# Mutating a nanobody against a DUF721 domain-containing protein

The target is a DUF721 domain-containing protein.

Target sequence: MNEPVHISLILKKVMEQVEKKLVENSITEDINWEKIVGEDLAKGSKVVGKKGKKLIVKVADTCYMFELNRMKNIIIDKVNLKSKIQISDIKIIVSLEEF

Starting nanobody sequence: EVQLVESGGGLVQAGESLRLSCAASGSISSLGSSGWYRQPPGKQREGVAAINSDGQTLYAESVKGRFAISKANAKNTVYLQMNSLRPEDTAVYYCKVYYGNRFYWGQGTQVTVSS

Predicted structure:
């Protein structure tokens, strides 16, 4: 067994995972994503965070990415109007694993 | 309601070509983003190619340079030209299109590439 250093690295990684999930949950609670993009687009997309004024959104595939890009300005306006969060851009990441 | 019908699948030898078609039925003024997906035997469905309403395309790395997606808006039809086919391209191929704030899926067409 690795001595104290190995255990502290594991605890640090666990704490980082917990903090990441808490930030994701807070942003998700502030943004009603389904009401912003609609039921069908929400089936393959989700807000996972915010970096500065950029909303971070994961999508299931390229078709979801294309549709969210087409609606990007509308989505920004709706988020800024209907939530406590203010954004100026959306960063879209394709990630099949999370859907 | 929109229905999608894929056609053009079949059994071919490695190195040959196939062209898949996906025709959308109904009174459709225009298609949104469209794509082709495939499910190899015993594996999860994966994206192959996509095209948006502006005609921009994206491809999976495994098919770049061999496959080409296109569409004929007047026919509400999406195509996948598959050249230089390999046994690993064997899969059920599905089309997916966006219309009326919904995604629709085709029923799938089998492509089998023998060595």
């Amino acid at each position: 067994m690795n001595e104290p250093v190995h255990i502290s690295l594991i605890l640090k990684k666990v704490m980082e995972q917990v903090e990441k999930k808490l930030v994701e949950n807070s942003i998700t609670e502030d943004i009603n994503w389904e009401k912003i993009v609609g039921e069908d687009l929400a089936k393959g997309s989700k807000v996972v965070g915010k970096k500065g004024k950029k909303l971070i959104v994961k999508v299931a595939d390229t078709c979801y990415m294309f549709e969210l890009n087409r609606m990007k300005n509308i989505i920004i306006d709706k988020v800024n109007l209907k939530s406590k969060i203010q954004i100026s851009d959306i960063k879209i990441i394709v990630s099949l694993e999370e859907f | 309601e929109v229905q999608l019908v894929e056609s053009g699948g079949g059994l071919v030898q490695a190195g040959e070509s196939l062209r898949l078609s996906c025709a959308a039925s109904g009174s459709i003024s225009s298609l949104g983003s469209s794509g082709w997906y495939r499910q190899p035997p015993g594996k999860q469905r994966e994206g192959v190619a996509a095209i948006n309403s502006d005609g921009q395309t994206l491809y999976a790395e495994s098919v770049k340079g061999r496959f080409a997606i296109s569409k004929a808006n007047a026919k509400n039809t999406v195509y996948l030209q598959m050249n230089s086919l390999r046994p690993e391209d064997t899969a059920v191929y599905y089309c997916k299109v966006y219309y009326g704030n919904r995604f629709y899926w085709g029923q799938g067409t089998q492509v089998t590439v023998s060595s």

Every structure and every effect on binding here is computed, not measured.

Variant 1. The mutations Ser33Gly (CDR1) and Phe103Tyr (CDR3) in the binder greatly weaken predicted binding. In the parent, Ser33 hydrogen-bonds to target Cys63 and Glu67, while Phe103 rests against target Leu41, Cys63 and Tyr64. The variant cannot be placed reliably on the target. Glycine may loosen the loop, or tyrosine's hydroxyl may crowd a largely nonpolar patch, but the two effects cannot be separated.

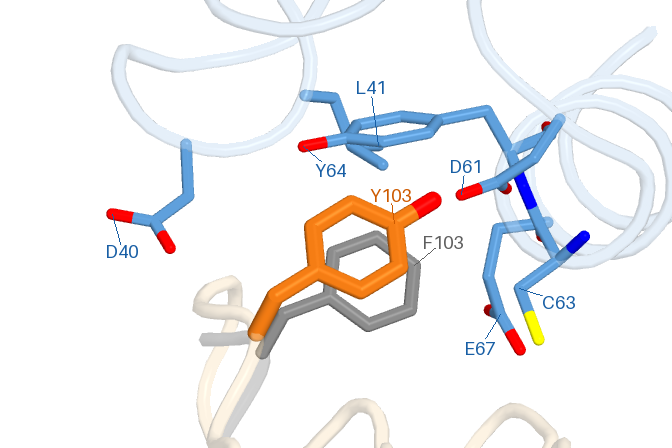
Phe103Tyr overlaid on the parent's pose, with the old side chain gray, the new one orange, and target residues including Leu41, Cys63 and Tyr64 blue. Throughout, dashed lines are the polar contacts of just the one model drawn; the text goes by what most predictions agree on, which may be fewer bonds.

Variant 2. When Gly35Trp is introduced into CDR1 of the parent sequence, predicted binding declines sharply. Gly35 just grazes target Cys63, and with tryptophan no convincing complex forms. A light contact need not mean spare room, and the indole probably does not fit.

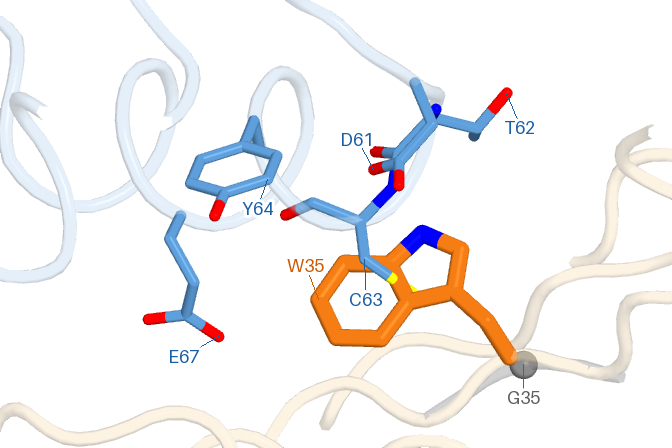
Gly35Trp overlaid on the parent's pose, near target Asp61, Thr62 and Cys63.

Variant 3. Ala50Gln (CDR2) with Tyr98His (CDR3) is worth a look, because it badly impairs modelled binding. Ala50 sits against target Thr62 and Phe66, and Tyr98 against target Leu41 and Glu67, whereas the variant has no dependable binding mode. Both mutations bring more polar groups to packing sites, so either could be responsible.

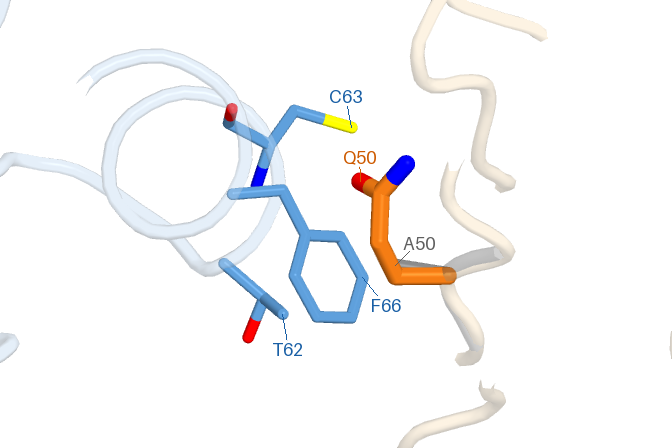
Ala50Gln overlaid on the parent's pose, with target Thr62, Cys63 and Phe66.

Variant 4. Spread across the binder's three CDRs, Ser34Asn, Asn52Thr, Asn101Ile and Phe103Gly greatly weaken predicted binding. In the parent, Asn52 leans on target Phe66, while Ser34 and Asn101 only brush target Cys63 and Asp40, respectively. The variant's placement is uncertain. Losing the Phe103 ring is a plausible cause, though the other mutations may contribute.

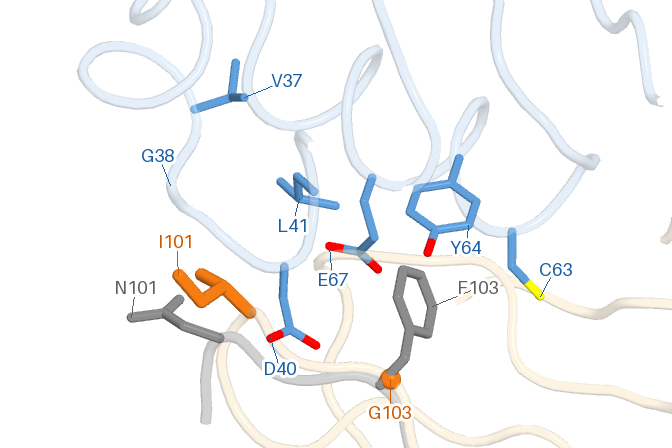
Phe103Gly and Asn101Ile overlaid on the parent's pose, near target Asp40, Leu41 and Tyr64.

Variant 5. When Phe103Val alone goes into the parent sequence, predicted binding falls steeply, and no reliable complex remains. Valine is still hydrophobic, but it is short and branched. Spanning target Leu41, Cys63 and Tyr64 probably takes the reach and flat face of a ring.

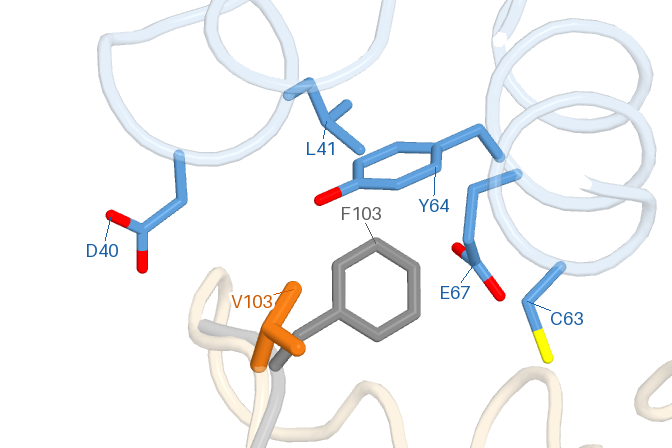
Phe103Val beside target Leu41, Cys63 and Tyr64.

Variant 6. Ser33Ala in CDR1 is worth a look, because it improves predicted binding. Serine's side-chain hydrogen bonds to target Glu67 and the Cys63 backbone disappear. Alanine still nestles against target Cys63, Phe66 and Glu67, and its backbone still bonds to Glu67. Burying a hydroxyl means stripping water from it, which may cost more here than those bonds repay. Ala33 joins the parent sequence.

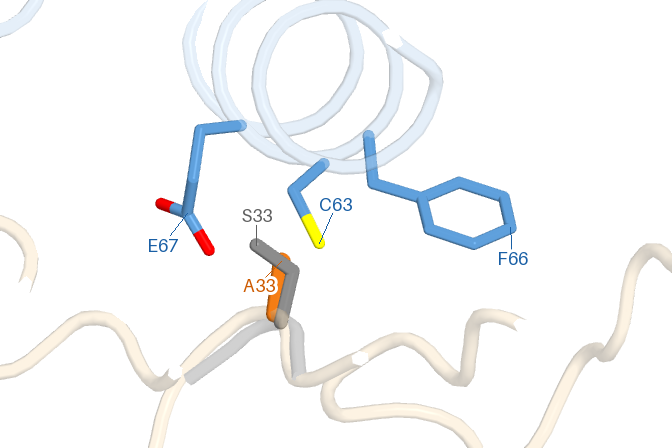
Ser33Ala with target Cys63, Phe66 and Glu67.

Variant 7. The CDR1 pair Ala33Ser and Ser34Ala in the binder weakens predicted binding. Ser33 regains its hydrogen bonds but loses its packing against target Cys63, which binder residue 34 only skims before and after. This fits a preference for alanine at 33, although Ser34Ala may share the blame.

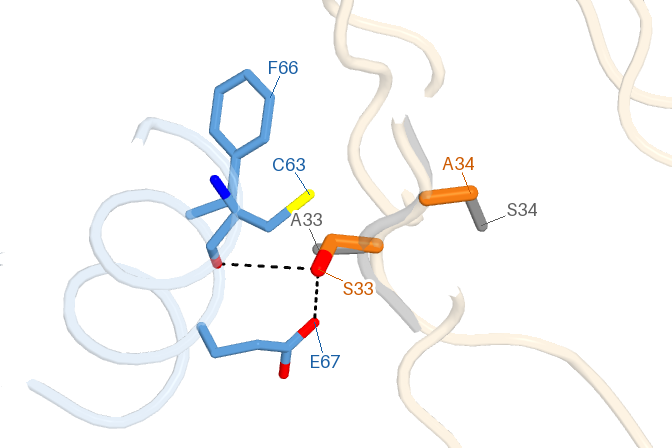
Ala33Ser and Ser34Ala with target Cys63, Phe66 and Glu67.

Variant 8. When Tyr98Gln is introduced into CDR3 of the parent sequence, modelled binding declines severely. Tyrosine lies against target Leu41 and Glu67, and with glutamine the nanobody finds no well-defined position. A flexible polar amide is probably a poor substitute for that broad aromatic surface.

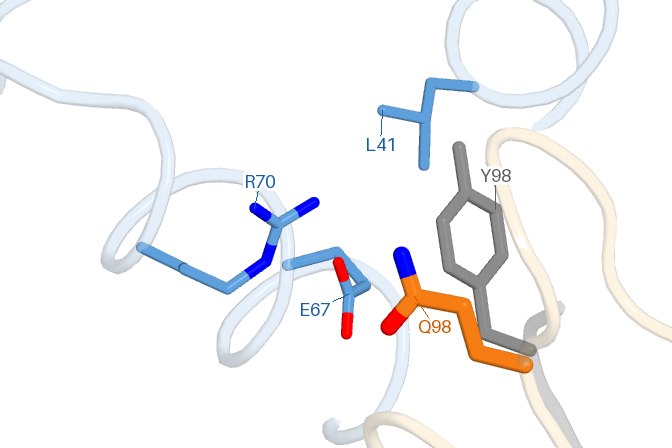
Tyr98Gln overlaid on the parent's pose, with target Leu41, Glu67 and Arg70.

Variant 9. Arg102Trp in CDR3 deserves a look, because it strongly impairs predicted binding. Both side chains lie against target Asp40, so the contacts alone do not explain the drop. Losing a positive charge beside an acidic residue is one reasonable explanation.

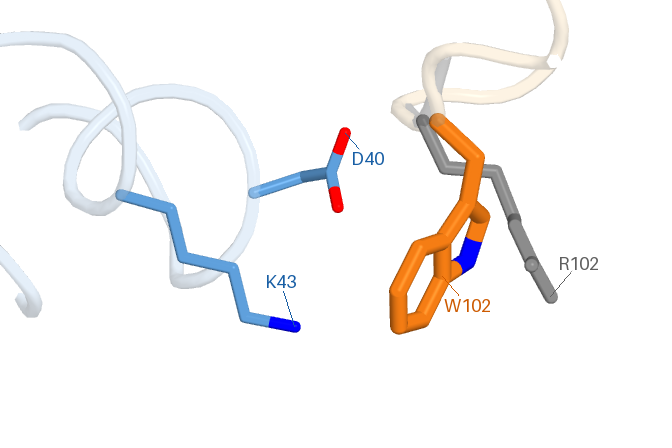
Arg102Trp with target Asp40 and Lys43.

Variant 10. The CDR3 mutation Lys96Gly in the binder greatly weakens predicted binding. Lys96 forms a salt bridge with target Asp61, and without its side chain no trustworthy complex emerges. The charge pair probably anchors the interface, though glycine may also destabilize the base of the loop.

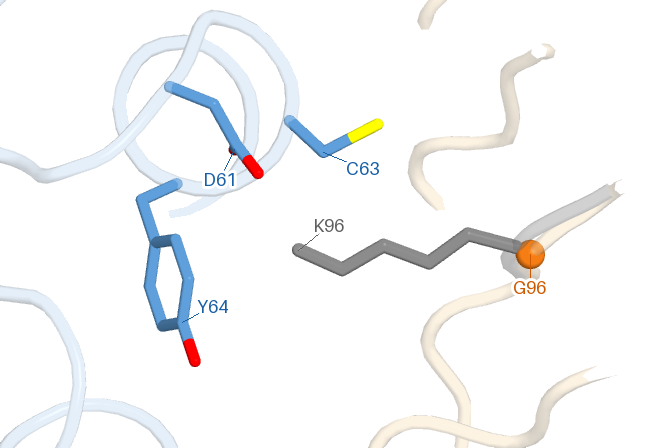
Lys96Gly overlaid on the parent's pose, with target Asp61, Cys63 and Tyr64.

Variant 11. When Ala33Asp enters the parent sequence, predicted binding drops sharply. Alanine's fit against target Cys63, Phe66 and Glu67 gives way to an uncertain placement. Aspartate would put a carboxylate beside target Glu67, so repulsion and the cost of burying a charge are likely causes.

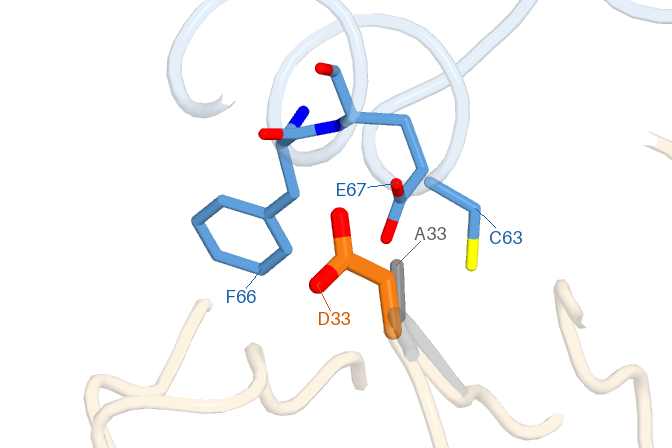
Ala33Asp overlaid on the parent's pose, with target Cys63, Phe66 and Glu67.

Variant 12. Tyr98Phe with Arg102Lys, both in CDR3, is worth a look, because it improves predicted binding. Phe98 still meets target Leu41 and Glu67, and Lys102 still meets target Asp40, so the contacts do not reveal the source of the gain. The ring and the positive charge both survive, which may be why these swaps are tolerated. Neither can be credited alone, and both join the parent sequence.

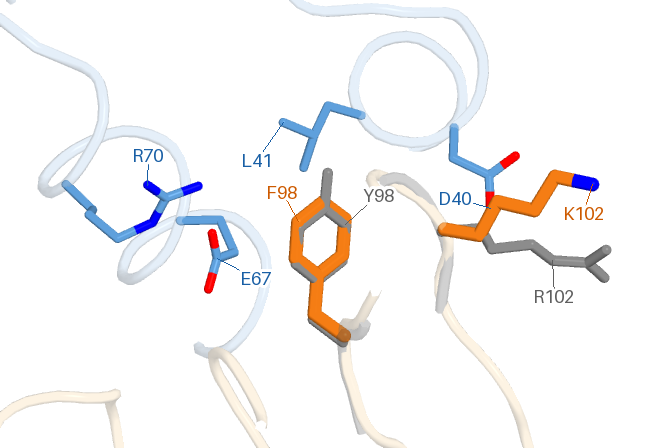
Tyr98Phe and Arg102Lys near target Asp40, Leu41 and Glu67.

Variant 13. The CDR1 mutation Ala33Leu in the binder greatly weakens modelled binding and leaves no credible docking arrangement. Leucine is nonpolar like alanine, so size is the likely problem. The space among target Cys63, Phe66 and Glu67 seems to take little more than a methyl group.

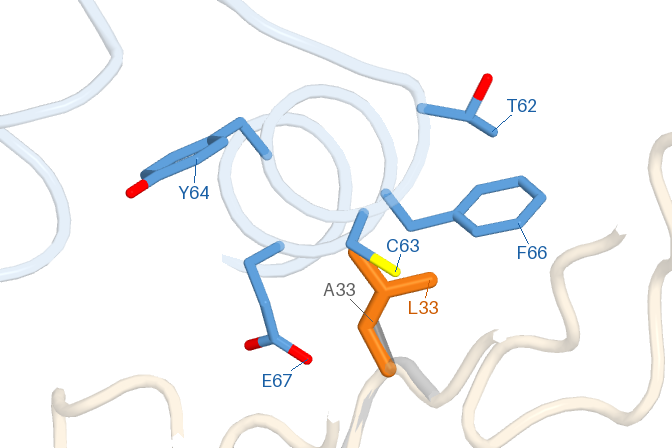
Ala33Leu overlaid on the parent's pose, near target Cys63, Phe66 and Glu67.

Variant 14. When Asn52Ser and Leu58Gly (CDR2) are introduced into the parent sequence with Tyr99Asn and Asn101Gly (CDR3), predicted binding improves. Ser52 keeps the contact with target Phe66. Gly58 gives up leucine's packing against target Thr62 and Phe66, and merely grazes target Phe66 and Phe99. Before and after, binder residue 99 has no consistent target contact and binder residue 101 only brushes target Asp40. Elsewhere, binder Ser53 gains a hydrogen bond to target Arg70, and binder Gln56 now meets target Phe66 while binder Ala33 loses it. Smaller side chains may let CDR2 settle differently, but no single mutation can take the credit. All four are carried forward.

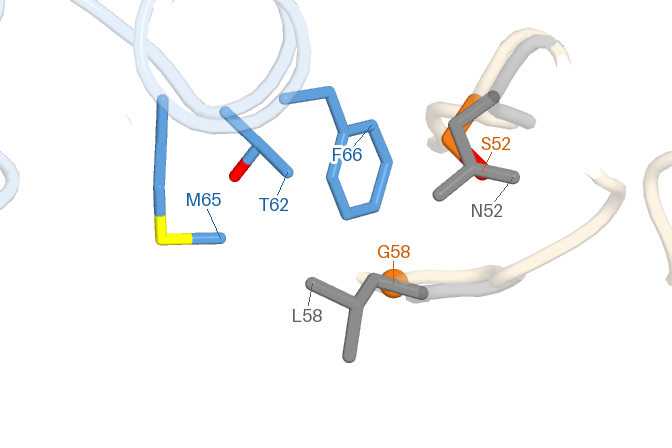
Leu58Gly and Asn52Ser with target Thr62, Met65 and Phe66.

Variant 15. Ala50Leu (CDR2) with Lys102Tyr (CDR3) merits a look, because it severely impairs predicted binding. The parent has Ala50 against target Thr62 and Phe66 and Lys102 against target Asp40, but the variant cannot be positioned reliably. Crowding at 50 would agree with variant 3, and lost charge at 102 with variant 9. Either or both could apply.

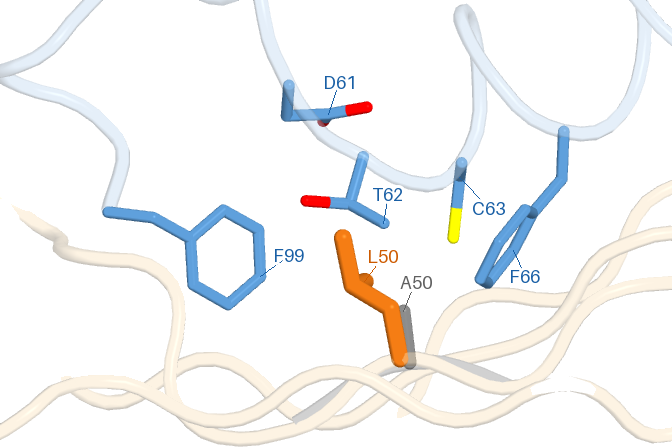
Ala50Leu overlaid on the parent's pose, near target Thr62, Cys63 and Phe66.

Variant 16. The mutations Gly35Ile (CDR1) and Ile51Tyr (CDR2) in the binder greatly weaken predicted binding. Gly35 and Ile51 make only glancing contact with target Cys63 and Phe66, respectively, and the variant has no clear binding mode. Bulk at 35 is suspect, as in variant 2, but tyrosine at 51 could also disturb the nanobody's own packing.

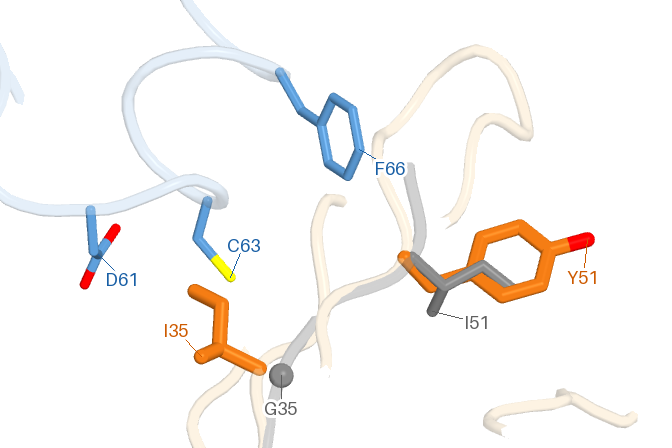
Gly35Ile and Ile51Tyr overlaid on the parent's pose, with target Asp61, Cys63 and Phe66.

The best design overall is variant 14, which is predicted to bind far better than the starting nanobody. It carries Ser33Ala, Asn52Ser, Leu58Gly, Tyr98Phe, Tyr99Asn, Asn101Gly and Arg102Lys.

Final sequence: EVQLVESGGGLVQAGESLRLSCAASGSISSLGASGWYRQPPGKQREGVAAISSDGQTGYAESVKGRFAISKANAKNTVYLQMNSLRPEDTAVYYCKVFNGGKFYWGQGTQVTVSS

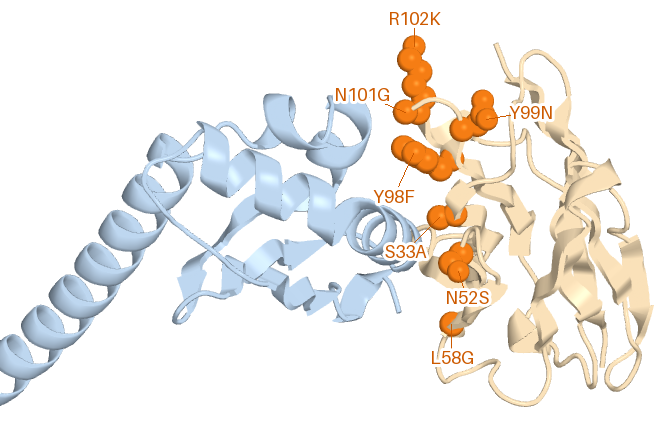
The final complex, with the target pale blue, the binder pale orange, and side chains that differ from the start as orange spheres.

For this target, the predictions favor a CDR3 that combines aromatic rings with positive charge. Binder Phe103 covers target Leu41, Cys63 and Tyr64 while its backbone bonds to target Asp40, and binder Phe98 lies against target Leu41 and Glu67. Binder Lys96 pairs with target Asp61, which also takes a hydrogen bond from the binder's framework Tyr37, and binder Lys102 sits beside target Asp40.

In CDR1 and CDR2 they favor small side chains: alanine at 33, glycine at 35 and probably alanine at 50, which is never varied alone. Ser52 and Gly58 are supported only as part of a group, in a loop that meets target Phe66 and hydrogen-bonds to target Arg70. On the binder, the predictions argue against bulk at 33, 35 and probably 50, an acid at 33, losing the ring at 98 or 103, and giving up the positive charge at 96 or 102.